Researcher: Our nanobody covers a patch of Lachnospiraceae bacterium flavodoxin made of a glycine-rich loop, hydrophobic strand residues and charged helices.

The target is: MSKVAIIYYSQTGNTKAMAEGIAEGVRANGGEATLYIPQEVKPYMVRDCSAIALGCPAMRFEQLDDDIFEPAYEAIKPEFPGKKIALFGSYGWGGGEWMRTWEDEIQKEGIQLAAESVICCETPNSEVMEECRQLGRKLS

The starting binder is: QVQLVESGGGLVQPRGSLRLSCAASGFDGTFKLSSWYRQAPGKEREMVSTILRDGSNKNYSDSVKGRFTISRDNAKNTVYLHMNSLKPEDTAVYYCNAYSSGLDPWGQGTQVTVSS

In silico complex, binder last:
């Protein structure tokens, strides 16, 4: 049984909804999904996971949240080797630049993403939610 | 080699309309995200509109909401920007951009000029 950690930051609920869709896909494929907010996750909690999905919405100036999400992300990153890693999030401003920057940086750090990142503008519609479920299946 | 080519720019009177097209070639799929940006003289390039691969999830800058509509035809690998109720402040070079799996091509731009 695949164990998948889904770690997400969400202010307006949009990225949270995406995380729940990913969890649905993991569970529908027979895996175990655990949702974490950044404040509660520690490296030992994800050590036995085979996959980690990371979600953060586009913040001001098309950046990751540097207050809550980024410290947890950096703390968890040593657990990434050997695991399937995927990214997701929503935006409401800009042109999706935060995800382009995030993907570029993670790849420069030697981490290959296991699937195409899932993004959406504001509230995920049914098609984005299906993409989230498909991402969950790929991770499980 | 991936190329994006914009067309449809020109000179138009205030409250007029234009339709921009961005045709992609050299790519074997559909881009995850396609966008229109613009750059007015002396200003930084700014996002105008975005559209996801499925054609339904769209975003617009506040300055164009209600006046511009983005759409895409995946069979033709073409993205459109329908611009209505044009204003002099819409005068700019409009650039098409697309993004997918490490590809981030830009077009060369098409000039839109709105005069009184």
């Amino acid at each position: 049984m695949s164990k998948v950690a889904i770690i997400y930051y969400s202010q307006t609920g949009n990225t949270k909804a995406m995380a729940e869709g990913i969890a649905e896909g993991v569970r529908a494929n027979g895996g175990e999904a655990t949702l974490y907010i950044p404040q509660e996750v520690k490296p030992y909690m994800v050590r036995d996971c085979s996959a980690i999905a990371l979600g953060c919405p586009a913040m001001r100036f098309e950046q990751l949240d540097d207050d809550i999400f980024e410290p947890a992300y950096e703390a968890i990153k040593p657990e990434f080797p050997g695991k399937k890693i995927a990214l997701f999030g929503s935006y409401g401003w800009g042109g999706g630049e935060w995800m382009r920057t995030w993907e570029d940086e993670i790849q420069k750090e030697g981490i290959q993403l296991a699937a195409e990142s899932v993004i959406c503008c504001e509230t995920p519609n049914s098609e984005v939610m299906e993409e989230c479920r498909q991402l969950g299946r790929k991770l499980s | 080699q991936v190329q994006l080519v914009e067309s449809g720019g020109g000179l138009v009177q205030p409250r007029g309309s234009l339709r921009l097209s961005c045709a992609a070639s050299g790519f074997d799929g559909t881009f995850k995200l396609s966008s229109w940006y613009r750059q007015a003289p002396g200003k930084e390039r700014e996002m105008v509109s975005t559209i996801l691969r499925d054609g339904s999830n769209k975003n617009y800058s506040d300055s164009v909401k209600g006046r511009f509509t983005i759409s895409r035809d995946n069979a033709k690998n073409t993205v459109y920007l329908h611009m209505n109720s044009l204003k002099p402040e819409d005068t700019a070079v409009y650039y098409c951009n697309a993004y997918s799996s490490g590809l981030d091509p830009w077009g060369q731009g098409t000039q839109v000029t709105v005069s009184s």

Modeller: Every structure and binding effect here is computed, not measured. Numbering is sequential along each chain, not by an antibody scheme. Each round makes substitutions in the reference, the best binder so far.

Researcher: Binder K32 salt-bridges target E103 and touches target E116, which binder S100 hydrogen-bonds. Is K32->A + S100->H a poorer binder than the start?

Modeller: Yes, it is predicted to be far poorer, with no reliable placement. Losing contacts with both glutamates may be why.

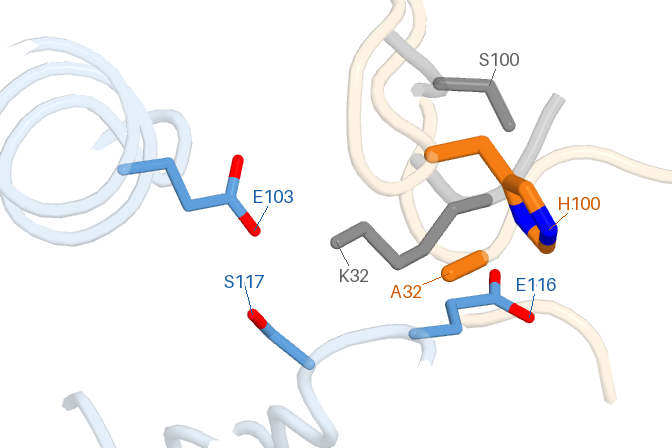
K32->A + S100->H near target E103 and E116, with old side chains gray, new ones orange and target residues blue. In every panel, a dashed line is a polar contact in that particular model; the description keeps to bonds found in a majority of the models.

Researcher: Binder L52 rests on target I119 and C120, while binder S101 grazes target E116. Good or bad for binding: L52->F + S101->T?

Modeller: Good, by prediction, and this becomes the reference. The ring also reaches target Y91 and C121; threonine hydrogen-bonds target E103 and the S117 backbone. Either gain could outweigh the hydrogen bonds lost elsewhere.

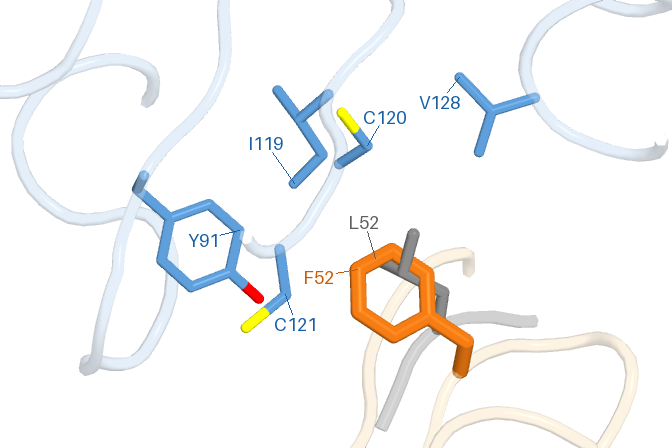
L52->F beside target Y91, I119, C120 and C121.

Researcher: Binder K32 and T101 now both bond to the target's S117 backbone, binder N97 to target R100, and binder Y99 to target E103. Tell me what K32->L + N97->E + Y99->D + T101->Y does to affinity.

Modeller: It sharply lowers predicted affinity, leaving no trustworthy pose. Disrupting so much hydrogen bonding together is a plausible cause.

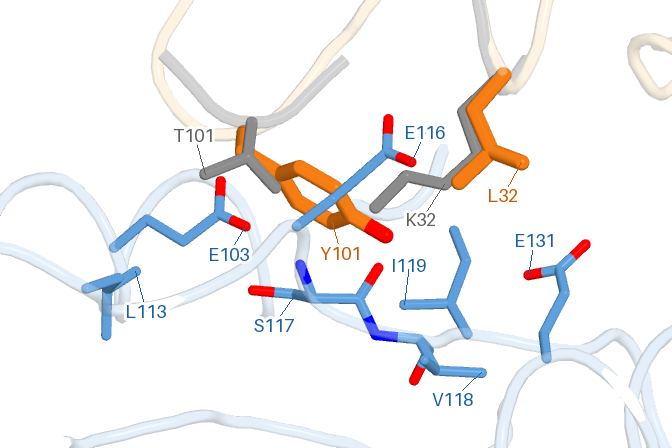
T101->Y + K32->L, overlaid on the earlier pose near target E103, E116 and S117.

Researcher: Binder F52 covers target Y91 and I119 through C121; binder T101 bonds to target E103. Which way does affinity move with F52->E + T101->N?

Modeller: Steeply downward in the model, with no dependable complex. A carboxylate probably suits that hydrophobic patch poorly, though the asparagine may contribute.

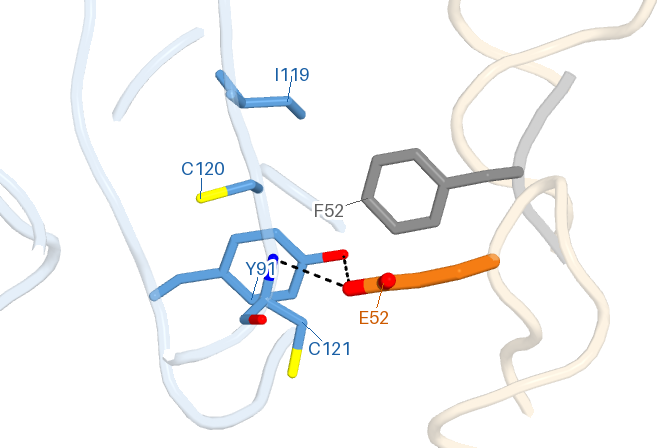
F52->E beside target Y91, I119 and C121.

Researcher: Binder K32 and T101 both contact target E116 and S117. Is K32->A + T101->N a poorer binder than the reference?

Modeller: Yes, much poorer as computed, and its placement is uncertain. Alanine presumably cannot span the distance that lysine does.

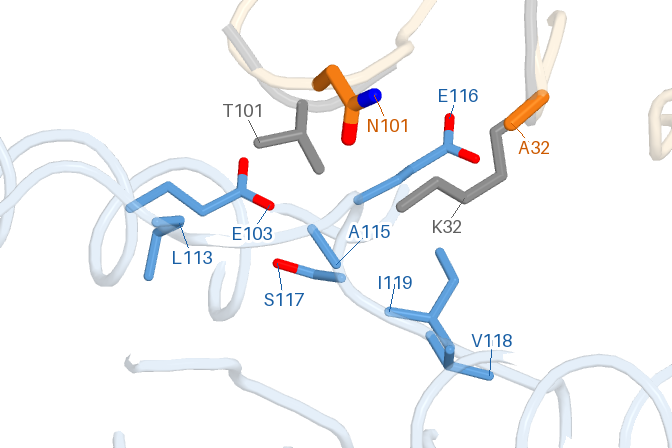
T101->N + K32->A, overlaid on the earlier pose near target E103, E116 and S117.

Researcher: Binder L33 lies against target G95, and binder S56 skims target N125. Is L33->V + S56->D good or bad for binding?

Modeller: Very bad, the prediction says, with no clear pose. Valine may fall short of the loop, or aspartate may be repelled by the acidic surface around target E127.

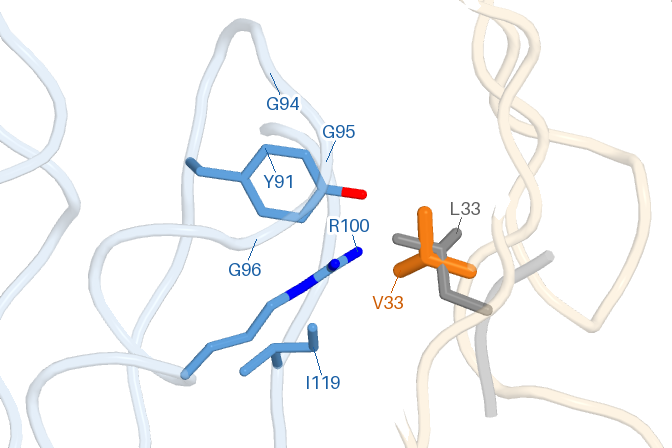
L33->V near target Y91, G94 and G95.

Researcher: Binder D54 sits near the like-charged target E127, and binder K32, S100 and T101 border target E116. What does K32->Q + D54->S + S100->H + T101->N do to affinity?

Modeller: Expected affinity drops greatly, and no convincing pose emerges. Any relief of repulsion seems outweighed, but the individual effects are inseparable.

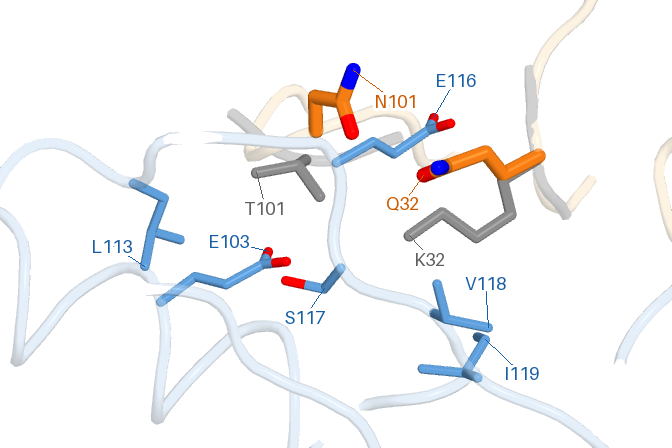
K32->Q + T101->N, overlaid on the earlier pose near target E103, E116 and S117.

Researcher: Binder K32 touches target E116 and I119; binder D104 touches target R100. Where does affinity go with K32->E + D104->E?

Modeller: Far downward, by prediction, without a settled pose. Placing an acid beside the target's glutamates probably creates repulsion.

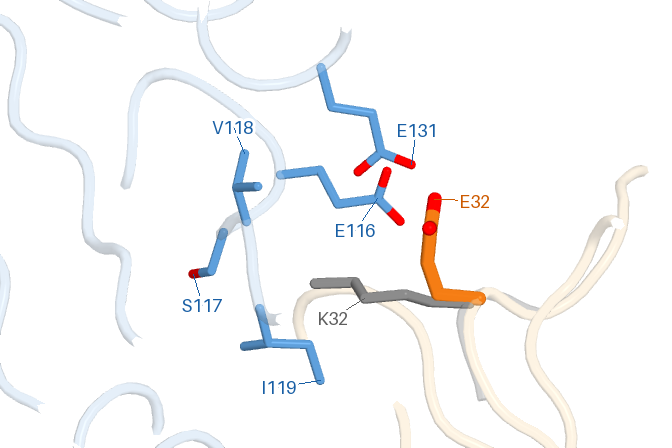
K32->E, overlaid on the earlier pose near target E116 and I119.

Researcher: Binder N97 bonds to target R100, while binder Y99 lies across target R100, E103 and I119. Does N97->E + Y99->D make a poorer binder?

Modeller: Yes, a far poorer one in the model, which cannot place it reliably. Acids might seem suited to the arginine, but losing the ring and adding charge near target E103 may cost more.

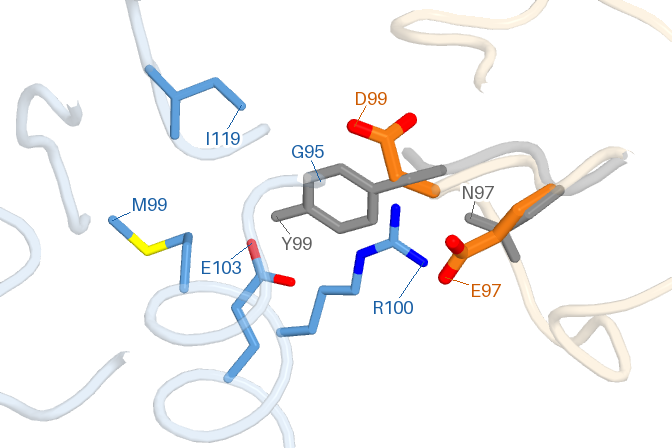
Y99->D + N97->E, overlaid on the earlier pose near target R100 and E103.

Researcher: Binder F52 still covers target Y91 and I119 through C121, and binder D104 meets target R100. Good or bad: F52->L + D104->S?

Modeller: Bad for predicted binding. Serine hydrogen-bonds target R100, but leucine loses target Y91 and C121, and binder Y99 packs less extensively. Reduced packing or the missing charge could be responsible.

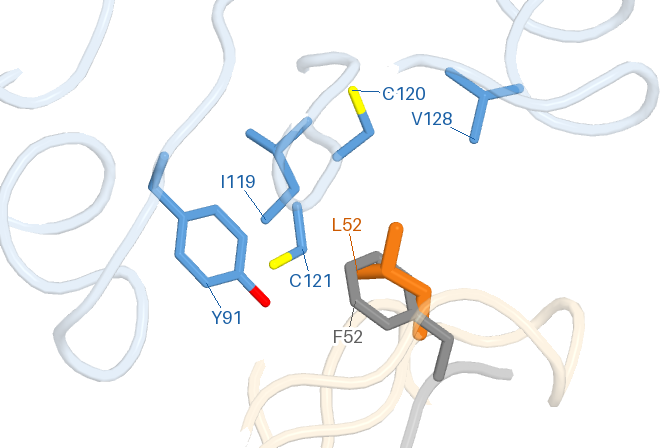
F52->L beside target Y91, I119, C120 and C121.

Researcher: Binder K32 leans on target E116, and binder T101 bonds to target E103. Tell me how K32->D + T101->H affects affinity.

Modeller: It lowers computed affinity severely, with no credible pose. Aspartate probably meets repulsion, and histidine may crowd the site.

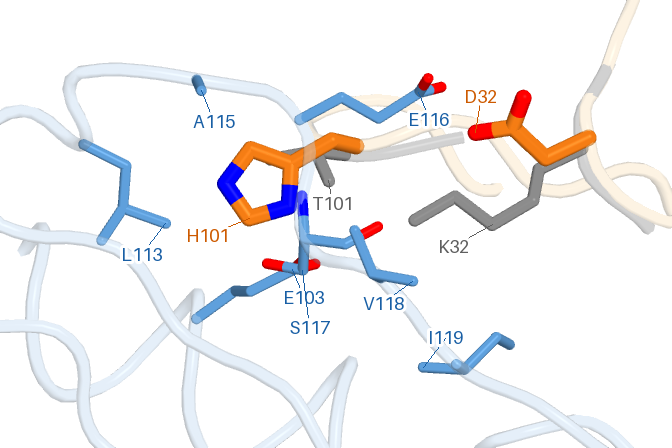
T101->H + K32->D, overlaid on the earlier pose near target E103 and E116.

Researcher: Binder S56 only brushes target N125, and binder K58 has no lasting target contact. Which direction does affinity take with S56->Y + K58->T?

Modeller: Upward, as predicted, making this the reference. Neither new residue holds a steady target contact, so the contacts do not explain the gain.

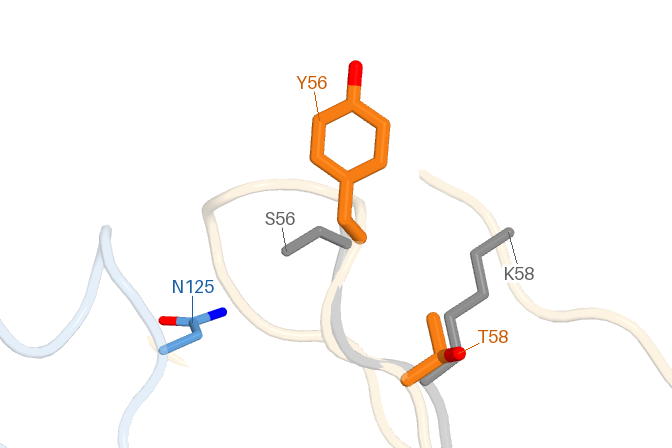
S56->Y + K58->T with target N125.

Researcher: Binder T50 just reaches target G94, and binder F52 covers target Y91 and I119 through C121. Is T50->G + F52->L a poorer binder?

Modeller: No, it is predicted to bind better and becomes the reference. Leucine keeps only target I119 and C120, but binder K32 regains its salt bridge to target E103, and binder N57 bonds to the target's C121 backbone. Since leucine fares worse alongside D104->S, its value seems to depend on context; glycine may let the binder settle differently.

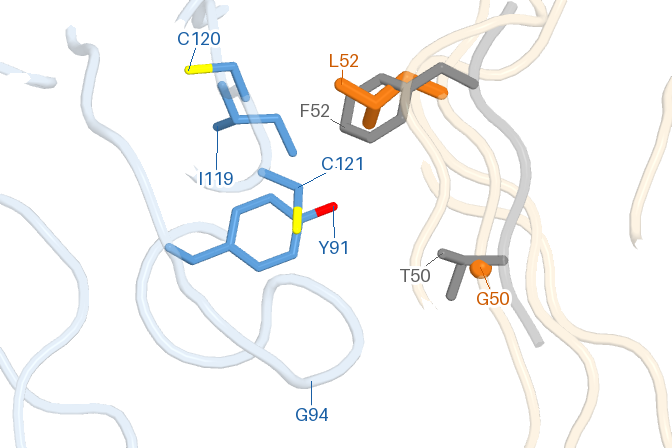
F52->L + T50->G near target Y91, G94, I119 and C120.

Researcher: Binder N57 has that bond to target C121, while binder D28, T30 and S34 lack steady target contacts. Good or bad: D28->T + T30->V + S34->M + N57->G?

Modeller: Good for modelled binding, so all are carried forward. Glycine gives up the bond, but binder L52 gains target Y91 and C121, and binder N59 bonds to the target's G92 backbone. Removing a side chain may allow a closer fit, though the CDR1 substitutions could also matter.

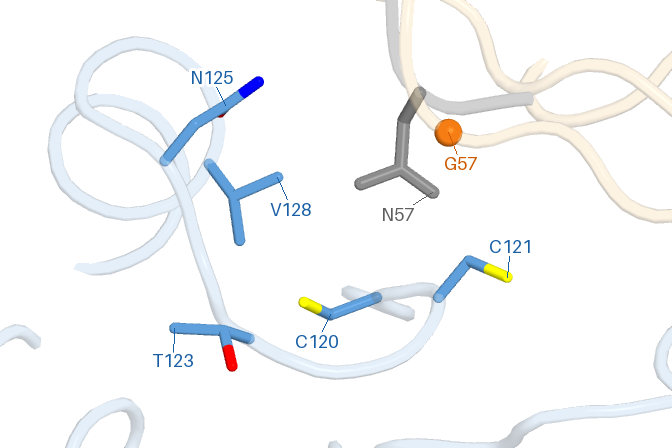
N57->G near target C120, C121 and N125.

Researcher: Binder D54 now hydrogen-bonds target N125, and binder Y99 does so with target E103. What does D54->S + Y99->F do to affinity?

Modeller: It lowers predicted affinity greatly. Serine still touches target E127, and phenylalanine meets target M99, R100 and I119, but both hydrogen bonds vanish, as does binder N59's bond to target G92. Packing apparently cannot replace them.

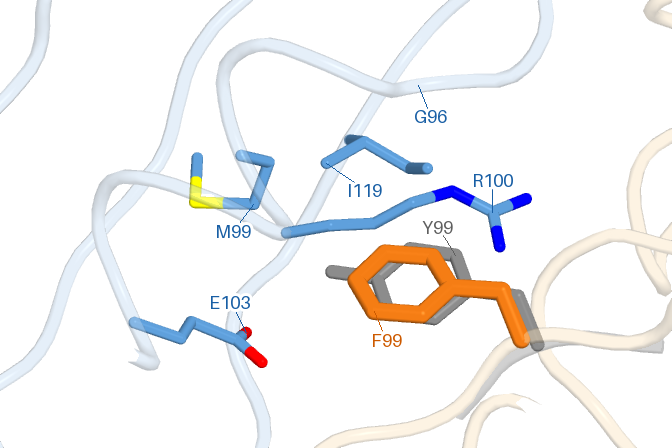
Y99->F among target M99, R100, E103 and I119.

Researcher: Binder N59 bonds to the backbone of target G92 and G94. Binder N97 and Y99 bond to target R100 and E103 respectively, and binder A98 grazes that arginine. Which way does affinity move with N59->G + N97->T + A98->K + Y99->R?

Modeller: Sharply downward in the prediction, with no reliable placement. Lost hydrogen bonds and positive charges near target R100 are both plausible causes.

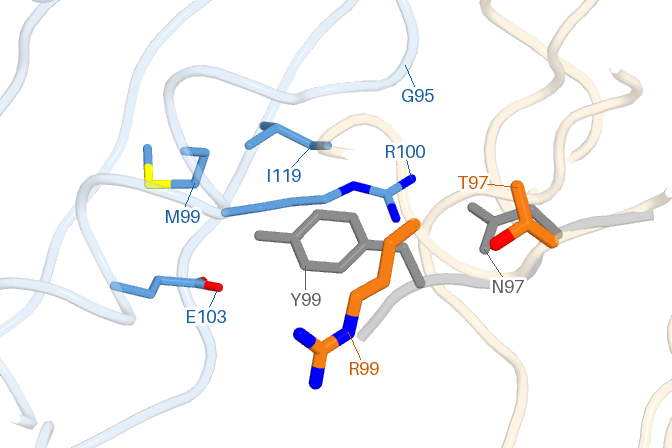
Y99->R + N97->T, overlaid on the earlier pose near target R100 and E103.

Researcher: Which design is best overall?

Modeller: The one carrying D28->T + T30->V + S34->M + T50->G + S56->Y + N57->G + K58->T + S101->T, with binder position 52 back at leucine. It has a confidently modelled interface and is predicted to bind far better than the start.

Its sequence is: QVQLVESGGGLVQPRGSLRLSCAASGFTGVFKLMSWYRQAPGKEREMVSGILRDGYGTNYSDSVKGRFTISRDNAKNTVYLHMNSLKPEDTAVYYCNAYSTGLDPWGQGTQVTVSS

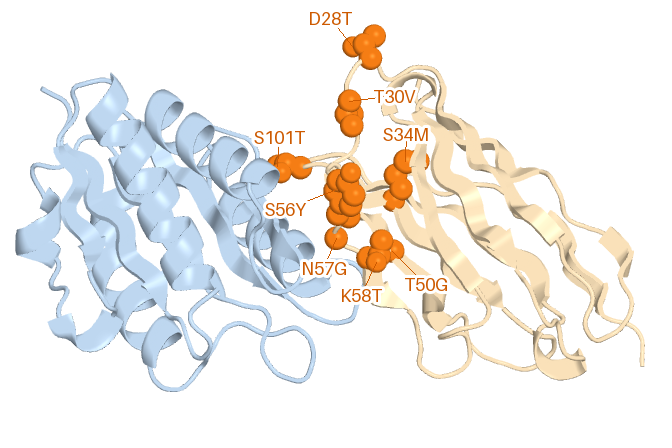
The final complex, with the target pale blue, the binder pale orange and side chains differing from the start as orange spheres.

Researcher: What does this target want from a binder?

Modeller: The predictions favor a lysine and hydroxyl groups, binder K32, Y99, S100 and T101, around target E103 and E116, with binder R53 adding a salt bridge. Binder position 52 suits leucine or phenylalanine, depending on its surroundings, against the hydrophobic strands. Binder L33 and M47 cover the glycine-rich loop, while binder Y37, D54, N59 and N97 supply hydrogen bonds. Glycines at binder positions 50 and 57 accompany gains.

The predictions disfavor variants that replace binder K32 or Y99, or put acids at binder positions 52, 56 or 97. Every round combines substitutions, so each of these preferences is an inference.